# Editing a nanobody against a GNAT acetyltransferase

A threonine in one of the target's loops is the landmark of this site, where the starting nanobody's framework, CDR2 and CDR3 converge. The target is a GNAT-family acetyltransferase from Peptostreptococcaceae, and the site also offers helical glutamates and a patch of aliphatic and aromatic side chains.

Target sequence: MLIRNVKESDFEEIYSFVKTAFETAKNSTGNEREFVSEIRNKDTYIPECEFVAEKDGKIIGHVILSKLDIETDDGEVFHGVRVEQIVVAEDERDNRLGGMLICNACMMAAELGYPGAFVVGYPEYFGKFGFIETAEYDIENVSGIDDKLVLACPTCTGGFRGIKGKVNL

Starting nanobody: QLQLVESGGGLVQAGGSMRLSCAASGSISTYGSGWHRQAPGKQRELVAAINDVRTNYDDSVKGRFTISRDNTKNTVYLQMNSLKVEDTAVYYCARIIRLANGNSYYWGQGTQVTVSS

Predicted starting complex, target first:
């Protein structure tokens, strides 16, 4: 199994993979593969933080991140990232593959100068990867989403040190 | 905390039109909104969805139904034209919260639409 950055030659396979992964999901809107294309077309897209997991020449996992700027209470800007989407093949569904994808993306984000990551997701899943409610880092959730679903994790030691602000995901 | 209130349902003749509204107690622009329907004895199914980028329609309603929204009023609409008896169902509006690995839904209580022949 190999985790690597996405290349343009992967795009068709990624679209097929995401479509297949969501065909069995009862809460699918049918737009999930188009969402990846939308993220790539925004100026917040971070190509270096898009990864796939590959096994036997096939994509079995995908993660994509975007830039997320937060205006802090002192009027500065915190330059973070958002984990926009993570998809793991049903038969590879365990915490290791998802965690390896997120870890690789967050390590690259830290290298690029993004000290914190945000996600909208269930704490039962993302908590295993170090994501906790943003309020634990003095970041108020103003997204209109239940606090327990709006989560953050530093990408480096002390990544949220001294920050106080509001996040709208 | 979020409340969704549907209105506009009722009885209509086949071939007629009807407009459903869904007022939300908070912003609807963040992720998405949708209309689903459940006919007697059937599973709830997506009718239409809208976000800040696009709309999506079930094939059975394309060309007849139009979803729209007014973000300043936190309201989502479903314009239903050329109604058929098969469109008879309870219509639910939804706020769609996109998670990194799926979706979560907040539902309204539903409004009955009945199309008579």
């Amino acid at each position: 199994m190999l985790i690597r950055n996405v290349k343009e030659s992967d795009f068709e396979e990624i679209y097929s993979f995401v479509k297949t992964a969501f065909e069995t999901a009862k809460n699918s809107t049918g737009n999930e593969r188009e969402f990846v294309s939308e993220i790539r077309n925004k100026d917040t897209y971070i190509p270096e933080c898009e990864f796939v997991a590959e096994k036997d020449g096939k994509i079995i996992g995908h993660v994509i991140l975007s830039k997320l700027d937060i205006e802090t209470d002192d009027g500065e800007v915190f330059h973070g990232v958002r984990v926009e989407q993570i998809v793991v093949a049903e038969d590879e569904r365990d915490n290791r593959l998802g965690g390896m994808l997120i870890c690789n993306a967050c390590m690259m984000a830290a290298e690029l100068g993004y000290p914190g990551a945000f996600v909208v997701g269930y704490p039962e899943y993302f908590g295993k990867f170090g994501f906790i409610e943003t309020a634990e880092y003095d970041i108020e959730n103003v997204s209109g989403i239940d606090d327990k679903l709006v989560l953050a994790c530093p990408t480096c030691t002390g990544g949220f040190r001294g920050i106080k602000g509001k996040v709208n995901l | 905390q979020l409340q969704l209130v549907e209105s506009g349902g009722g009885l209509v003749q086949a071939g007629g039109s009807m407009r459903l509204s869904c007022a939300a107690s908070g912003s609807i622009s963040t992720y998405g909104s949708g209309w689903h329907r459940q006919a007697p004895g059937k599973q709830r199914e997506l009718v239409a969805a809208i976000n800040d980028v696009r709309t999506n329609y079930d094939d059975s309603v394309k060309g007849r139904f139009t979803i729209s929204r007014d973000n300043t009023k936190n309201t989502v609409y479903l314009q239903m034209n050329s109604l058929k008896v098969e469109d008879t169902a309870v219509y639910y509006c939804a706020r769609i919260i996109r998670l990194a690995n799926g979706n979560s839904y907040y539902w309204g209580q539903g409004t009955q639409v009945t199309v008579s022949s």

Numbering is sequential along each chain and follows no antibody scheme. All structures and outcomes here are computed, not measured. Each mutant is built on and compared with the current lead, initially the starting nanobody.

## Y31→W

Y31→W in CDR1 leaves predicted affinity about the same. The tyrosine rests against target I145, and the larger indole also reaches G144, while binder R98 gains packing against target Q85. The added contact brings no clear benefit, and Y31 stays.

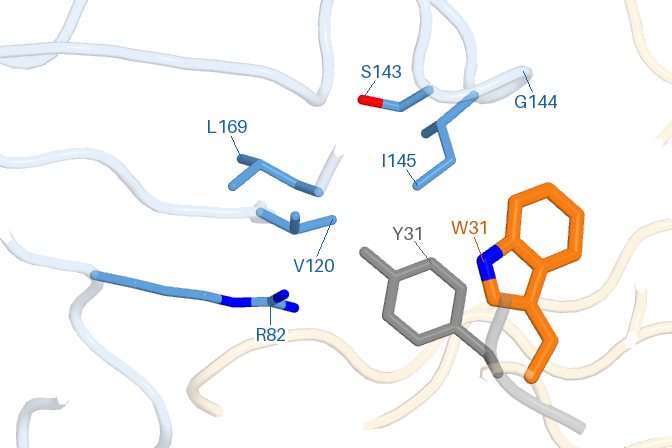
Y31→W near target S143, G144 and I145, with the old side chain gray, the new one orange and target residues blue. Throughout, dashed lines are the polar contacts of just the one model drawn; some don't hold up in repeat predictions, and the text doesn't count them.

## S104→Q

With S104→Q in CDR3, the mutant ranks level with the current lead. Serine only grazes target N27 and Y122, whereas the longer glutamine hydrogen-bonds to Y122. That bond may merely repay the cost of ordering and desolvating a flexible side chain. S104 is retained.

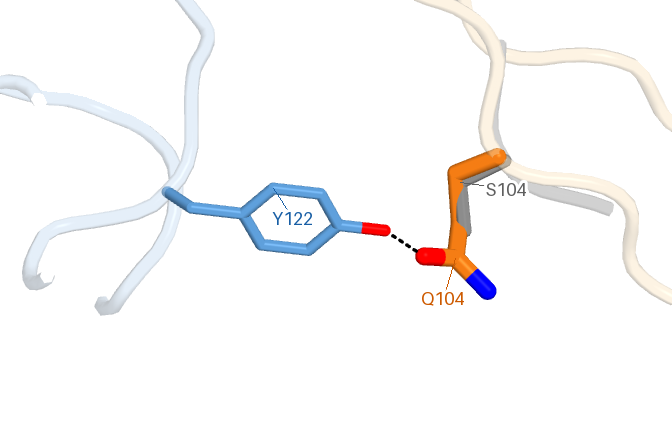
S104→Q beside target Y122.

## N101→T and G102→F

Pairing N101→T with G102→F in CDR3 makes little difference to the ranking. Threonine keeps the contact with target F126 and adds Y125. Phenylalanine lies against target Y122, where glycine only brushed F22. Binder I28 also gains target I145, but binder N103 loses its hydrogen bond to the target N27 backbone. Gains and losses may cancel, and neither edit is kept.

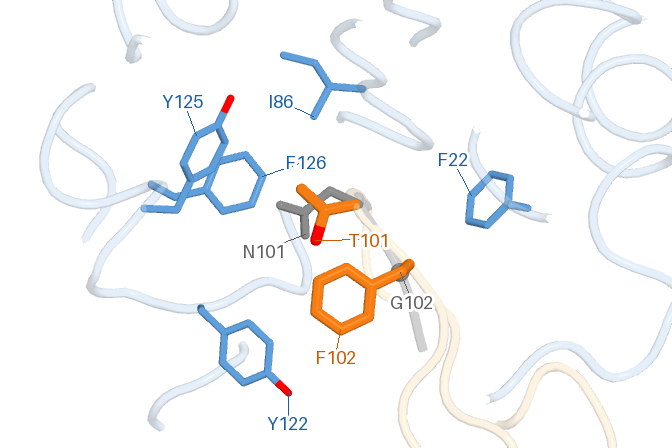
N101→T and G102→F among target F22, Y122, Y125 and F126.

## I97→W

Predicted affinity is far lower with I97→W in CDR3. Isoleucine packs against target I145, but the tryptophan mutant cannot be placed reliably on the target. A plausible reading is that this spot has no room for an indole.

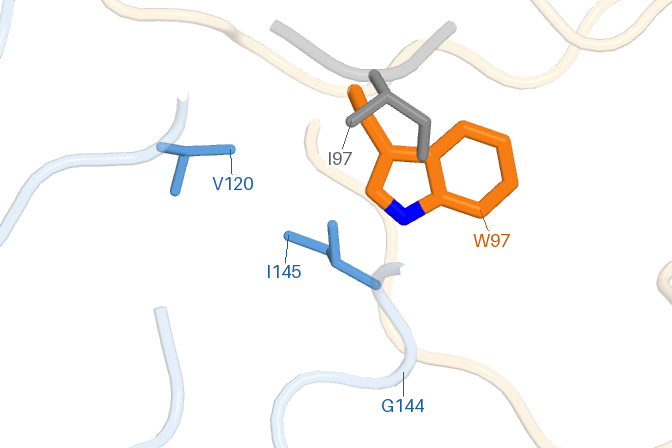
I97→W with target V120, G144 and I145.

## N103→G

The CDR3 edit N103→G ranks lower. Asparagine lies against target N27 and hydrogen-bonds to both N27 and E32, while glycine offers only a backbone bond to N27. Binder L46, N56 and I96 also lose their contacts with target T29, suggesting that a more flexible CDR3 loosens the fit along this target loop.

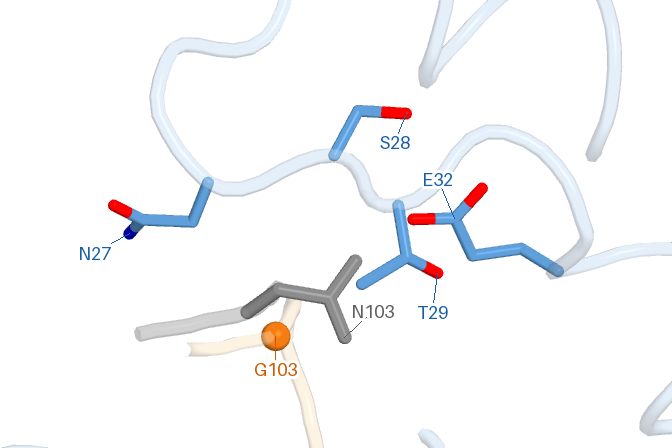
N103→G beside target N27, S28, T29 and E32.

## Y31→S and N101→S

Together, Y31→S and N101→S leave the ranking essentially unchanged. Binder position 31 gives up its packing on target I145, and position 101 goes from resting on target F126 to skimming I86 and F126. Neither original side chain appears essential, although opposing effects could be hidden within the pair. The current lead stands.

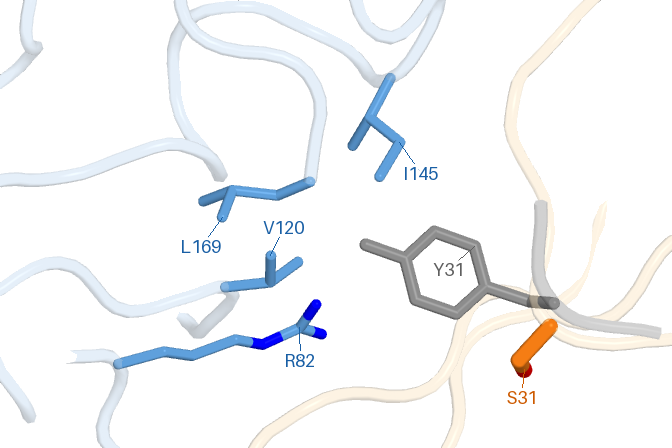
Y31→S with target R82, V120, I145 and L169.

## L99→I

L99→I in CDR3 lowers predicted affinity. Both isomers sit against target V120, G121 and Y122, so the contacts do not explain the drop. Branching closer to the backbone may suit this part of CDR3 less well.

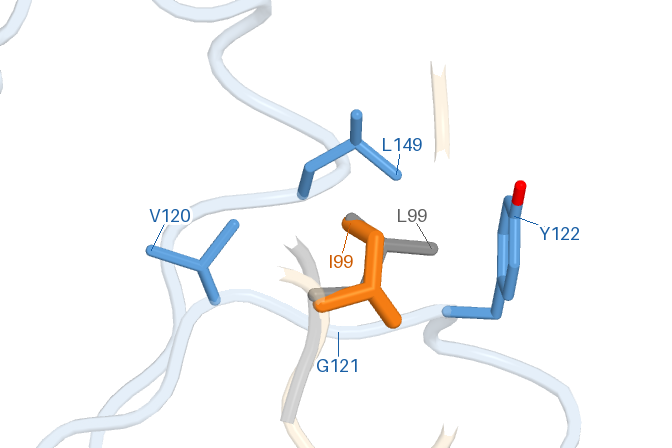
L99→I against target V120, G121 and Y122.

## N103→D and Y105→W

The mutant carrying N103→D and Y105→W in CDR3 ranks lower. Aspartate trades the bonds to target N27 and E32 for one to T29, and brings a negative charge close to E32. Tryptophan preserves tyrosine's contacts with target N27 and adds T29, while binder N101 loses its packing on target F126. Charge repulsion is a likely contributor, but the edits cannot be judged separately.

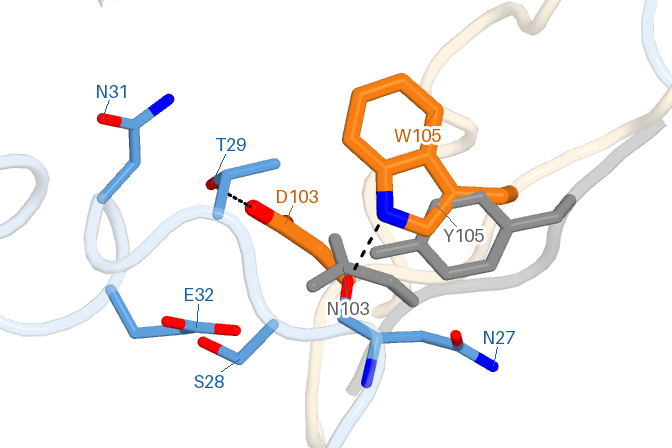
N103→D and Y105→W near target N27, T29 and E32.

## N103→S

Predicted affinity holds about steady with N103→S. Serine makes no lasting target contact in place of asparagine's bonds to N27 and E32, and binder L46 slips off target T29. Those bonds therefore look dispensable, and glycine's lower rank may owe more to backbone freedom. The edit is not carried forward.

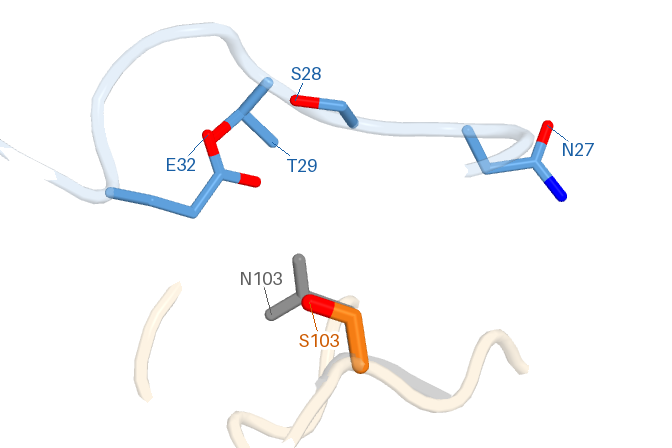
N103→S with target N27, S28, T29 and E32.

## N103→F

N103→F ranks far lower than the current lead. Asparagine fits beside target N27 and E32, whereas phenylalanine yields no trustworthy binding arrangement. A rigid aromatic ring may be too bulky or poorly shaped for this space.

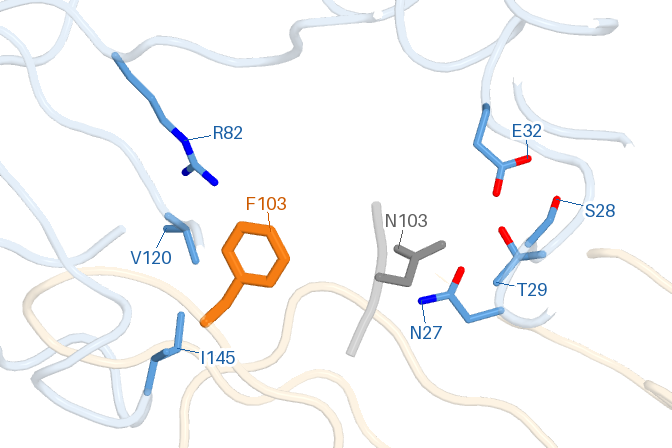
N103→F laid onto the earlier design's pose, with target residues including N27, T29 and E32.

## R98→Q and L99→I

Combining R98→Q with L99→I gives lower predicted affinity. In the current lead, binder R98 lies on target F35 and hydrogen-bonds to Q85, while binder L99 covers target V120 through Y122. The mutant's placement is too uncertain to assign contacts. Since L99→I ranks lower alone, the effect of R98→Q remains unresolved.

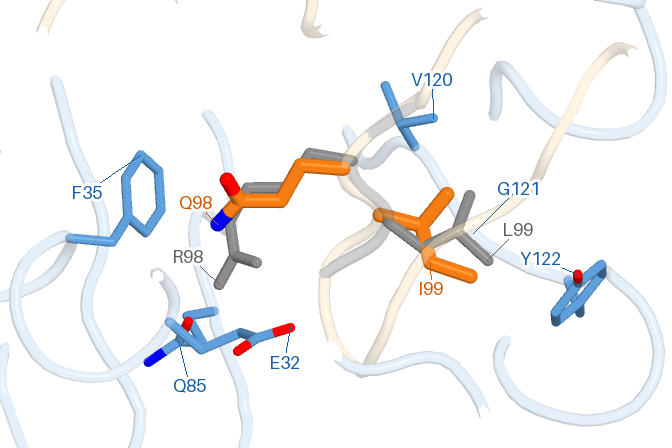
R98→Q and L99→I with target F35, Q85, V120 and Y122.

## N51→F

N51→F in CDR2 ranks higher and becomes the current lead. Asparagine has no persistent contact with the target, but phenylalanine reaches target T29. The ring probably turns unused space into nonpolar packing, for which threonine's methyl group is a suitable partner.

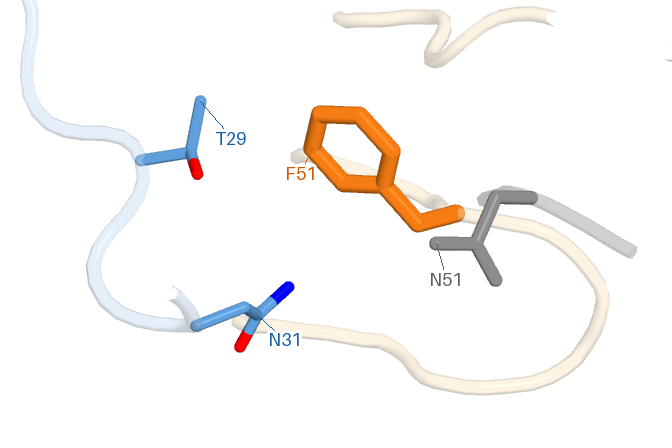
N51→F near target T29 and N31.

## R54→S and N103→L

Predicted affinity is higher with R54→S in CDR2 and N103→L in CDR3, and both join the current lead. Arginine packs against target N31 and E34 and forms a salt bridge with E38, while serine makes no stable contact in this model. Leucine exchanges hydrogen bonds to target N27 and E32 for packing on T29, which binder L46 and I96 relinquish.

In CDR1, binder I28 gains target G144 and I145, and binder S29 forms a backbone bond with target S143. Leucine may supply nonpolar surface in a more adaptable shape than phenylalanine, but neither edit can be credited alone.

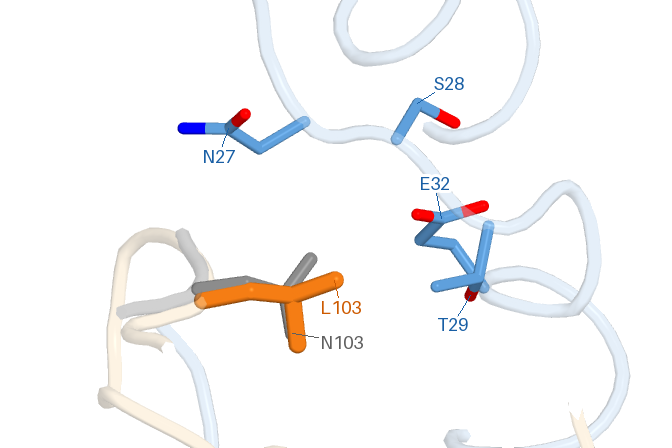
N103→L beside target N27, S28, T29 and E32.

## Y105→D

With Y105→D, the mutant ranks far lower. Tyrosine lies against target N27 and hydrogen-bonds to its backbone, and aspartate does neither. Binder L103 picks up target N27, but the new CDR1 contacts with target S143 through I145 disappear. A short carboxylate seems unable to replace the ring's surface and reach.

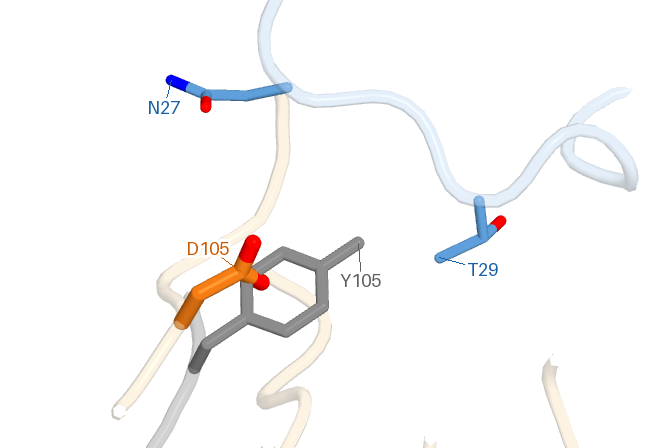
Y105→D with target N27 and T29.

## L99→R

L99→R sharply lowers predicted affinity. Leucine's packing on target V120, G121 and Y122 gives way to a complex with no dependable orientation. This largely nonpolar surface probably accommodates a long, charged side chain poorly, and the isoleucine result suggests that shape matters too.

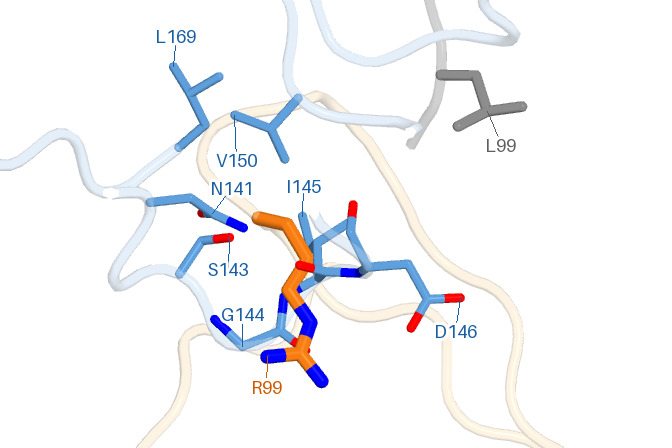
L99→R laid onto the earlier design's pose, with target residues including S143, I145 and D146.

## N101→S

On its own, N101→S ranks higher and enters the current lead. Asparagine rests on target F126, whereas serine only brushes F22, I86 and F126. Elsewhere, binder L46 and A49 gain target T29, and binder F51 gains target F35, while binder I28 and S29 lose their contacts with target S143 through I145.

The smaller residue may let the nanobody settle toward T29 and F35. The same edit brings no gain alongside Y31→S in the starting design, so its value seems to depend on the surrounding sequence.

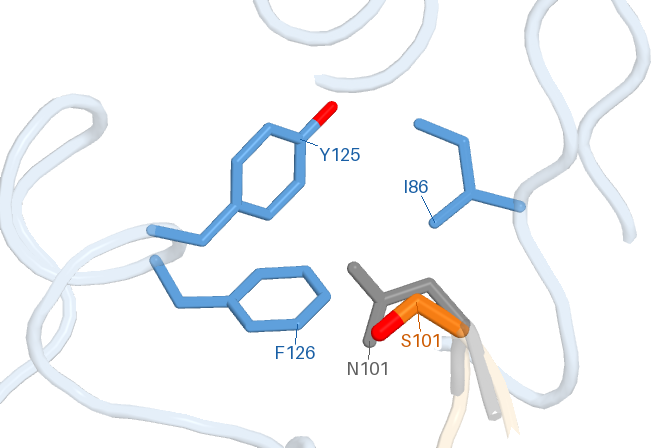
N101→S near target I86, Y125 and F126.

## Y105→F

Predicted affinity is far lower after Y105→F. Tyrosine contacts target N27 and T29 and hydrogen-bonds to the N27 backbone, while the mutant finds no convincing position. Only a hydroxyl is removed, which points to hydrogen bonding as important here. Tryptophan, also a donor, keeps that bond in its paired mutant.

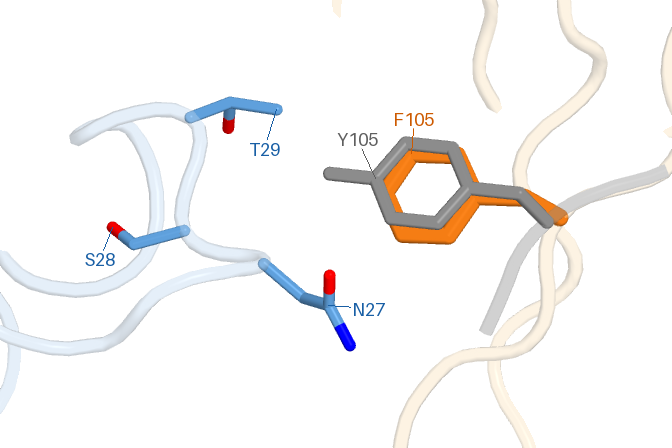
Y105→F laid onto the earlier design's pose, beside target N27, S28 and T29.

## D52→H and I96→N

D52→H in CDR2 with I96→N in CDR3 ranks far lower. Binder D52 sits near the like-charged target E38, and binder I96 only grazes target T29. The mutant has no reliable placement, and these contacts do not explain why. Either residue might support the nanobody's own loop structure.

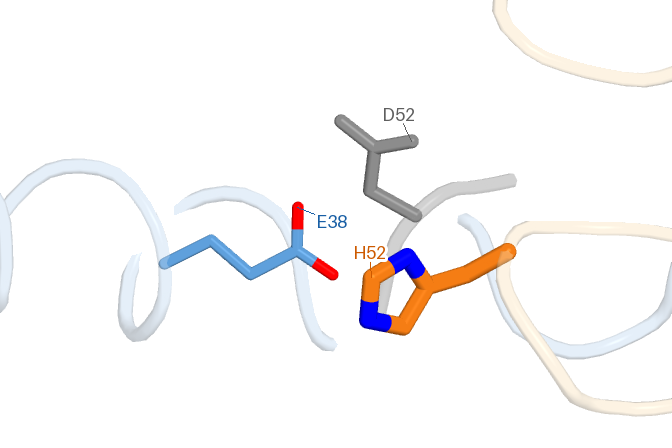
D52→H beside target E38.

## The design with N51→F, R54→S, N101→S and N103→L

The best design carries these four edits and ranks far higher than the start, with moderate confidence in its predicted interface.

Final sequence: QLQLVESGGGLVQAGGSMRLSCAASGSISTYGSGWHRQAPGKQRELVAAIFDVSTNYDDSVKGRFTISRDNTKNTVYLQMNSLKVEDTAVYYCARIIRLASGLSYYWGQGTQVTVSS

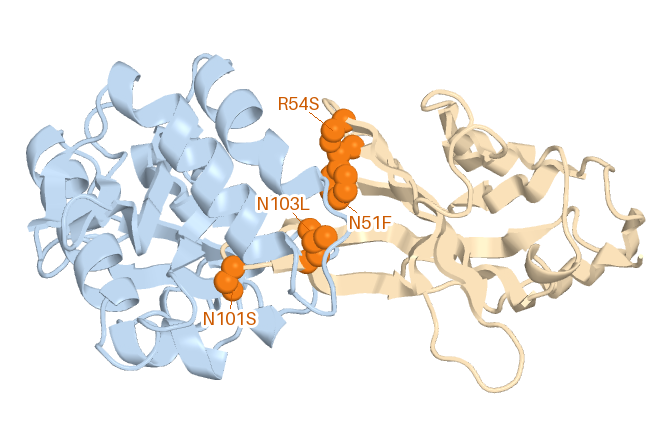
The whole final complex, with the target pale blue, the binder pale orange and side chains that differ from the start as orange spheres.

## What this target wants from a binder

The predictions favor an interface carried by CDR3. They prefer isoleucine at binder position 97 against target I145, leucine at 99 on target V120 through Y122, and tyrosine at 105 bonding to the target N27 backbone. Binder A100 makes backbone bonds with target I86 and V120, and binder R98 meets target F35 and E38, though neither is tested alone.

Around that core, the models favor nonpolar packing near the threonine loop and adjoining helix. In the final complex, binder F51 lies on target N31 and F35, and binder L103 on target S28, T29, E32 and F35. Serine suits binder position 101 in this setting. Binder S54, tested only together with L103, ends up hydrogen-bonded to target N31. Extra contacts from binder positions 31, 102 and 104 bring no evident gain.

The predictions disfavor tryptophan at binder position 97, isoleucine or arginine at 99, glycine or phenylalanine at 103, and loss of the hydrogen-bonding ring at 105. Paired edits also argue against placing an acid near target E32, and against combining D52→H with I96→N.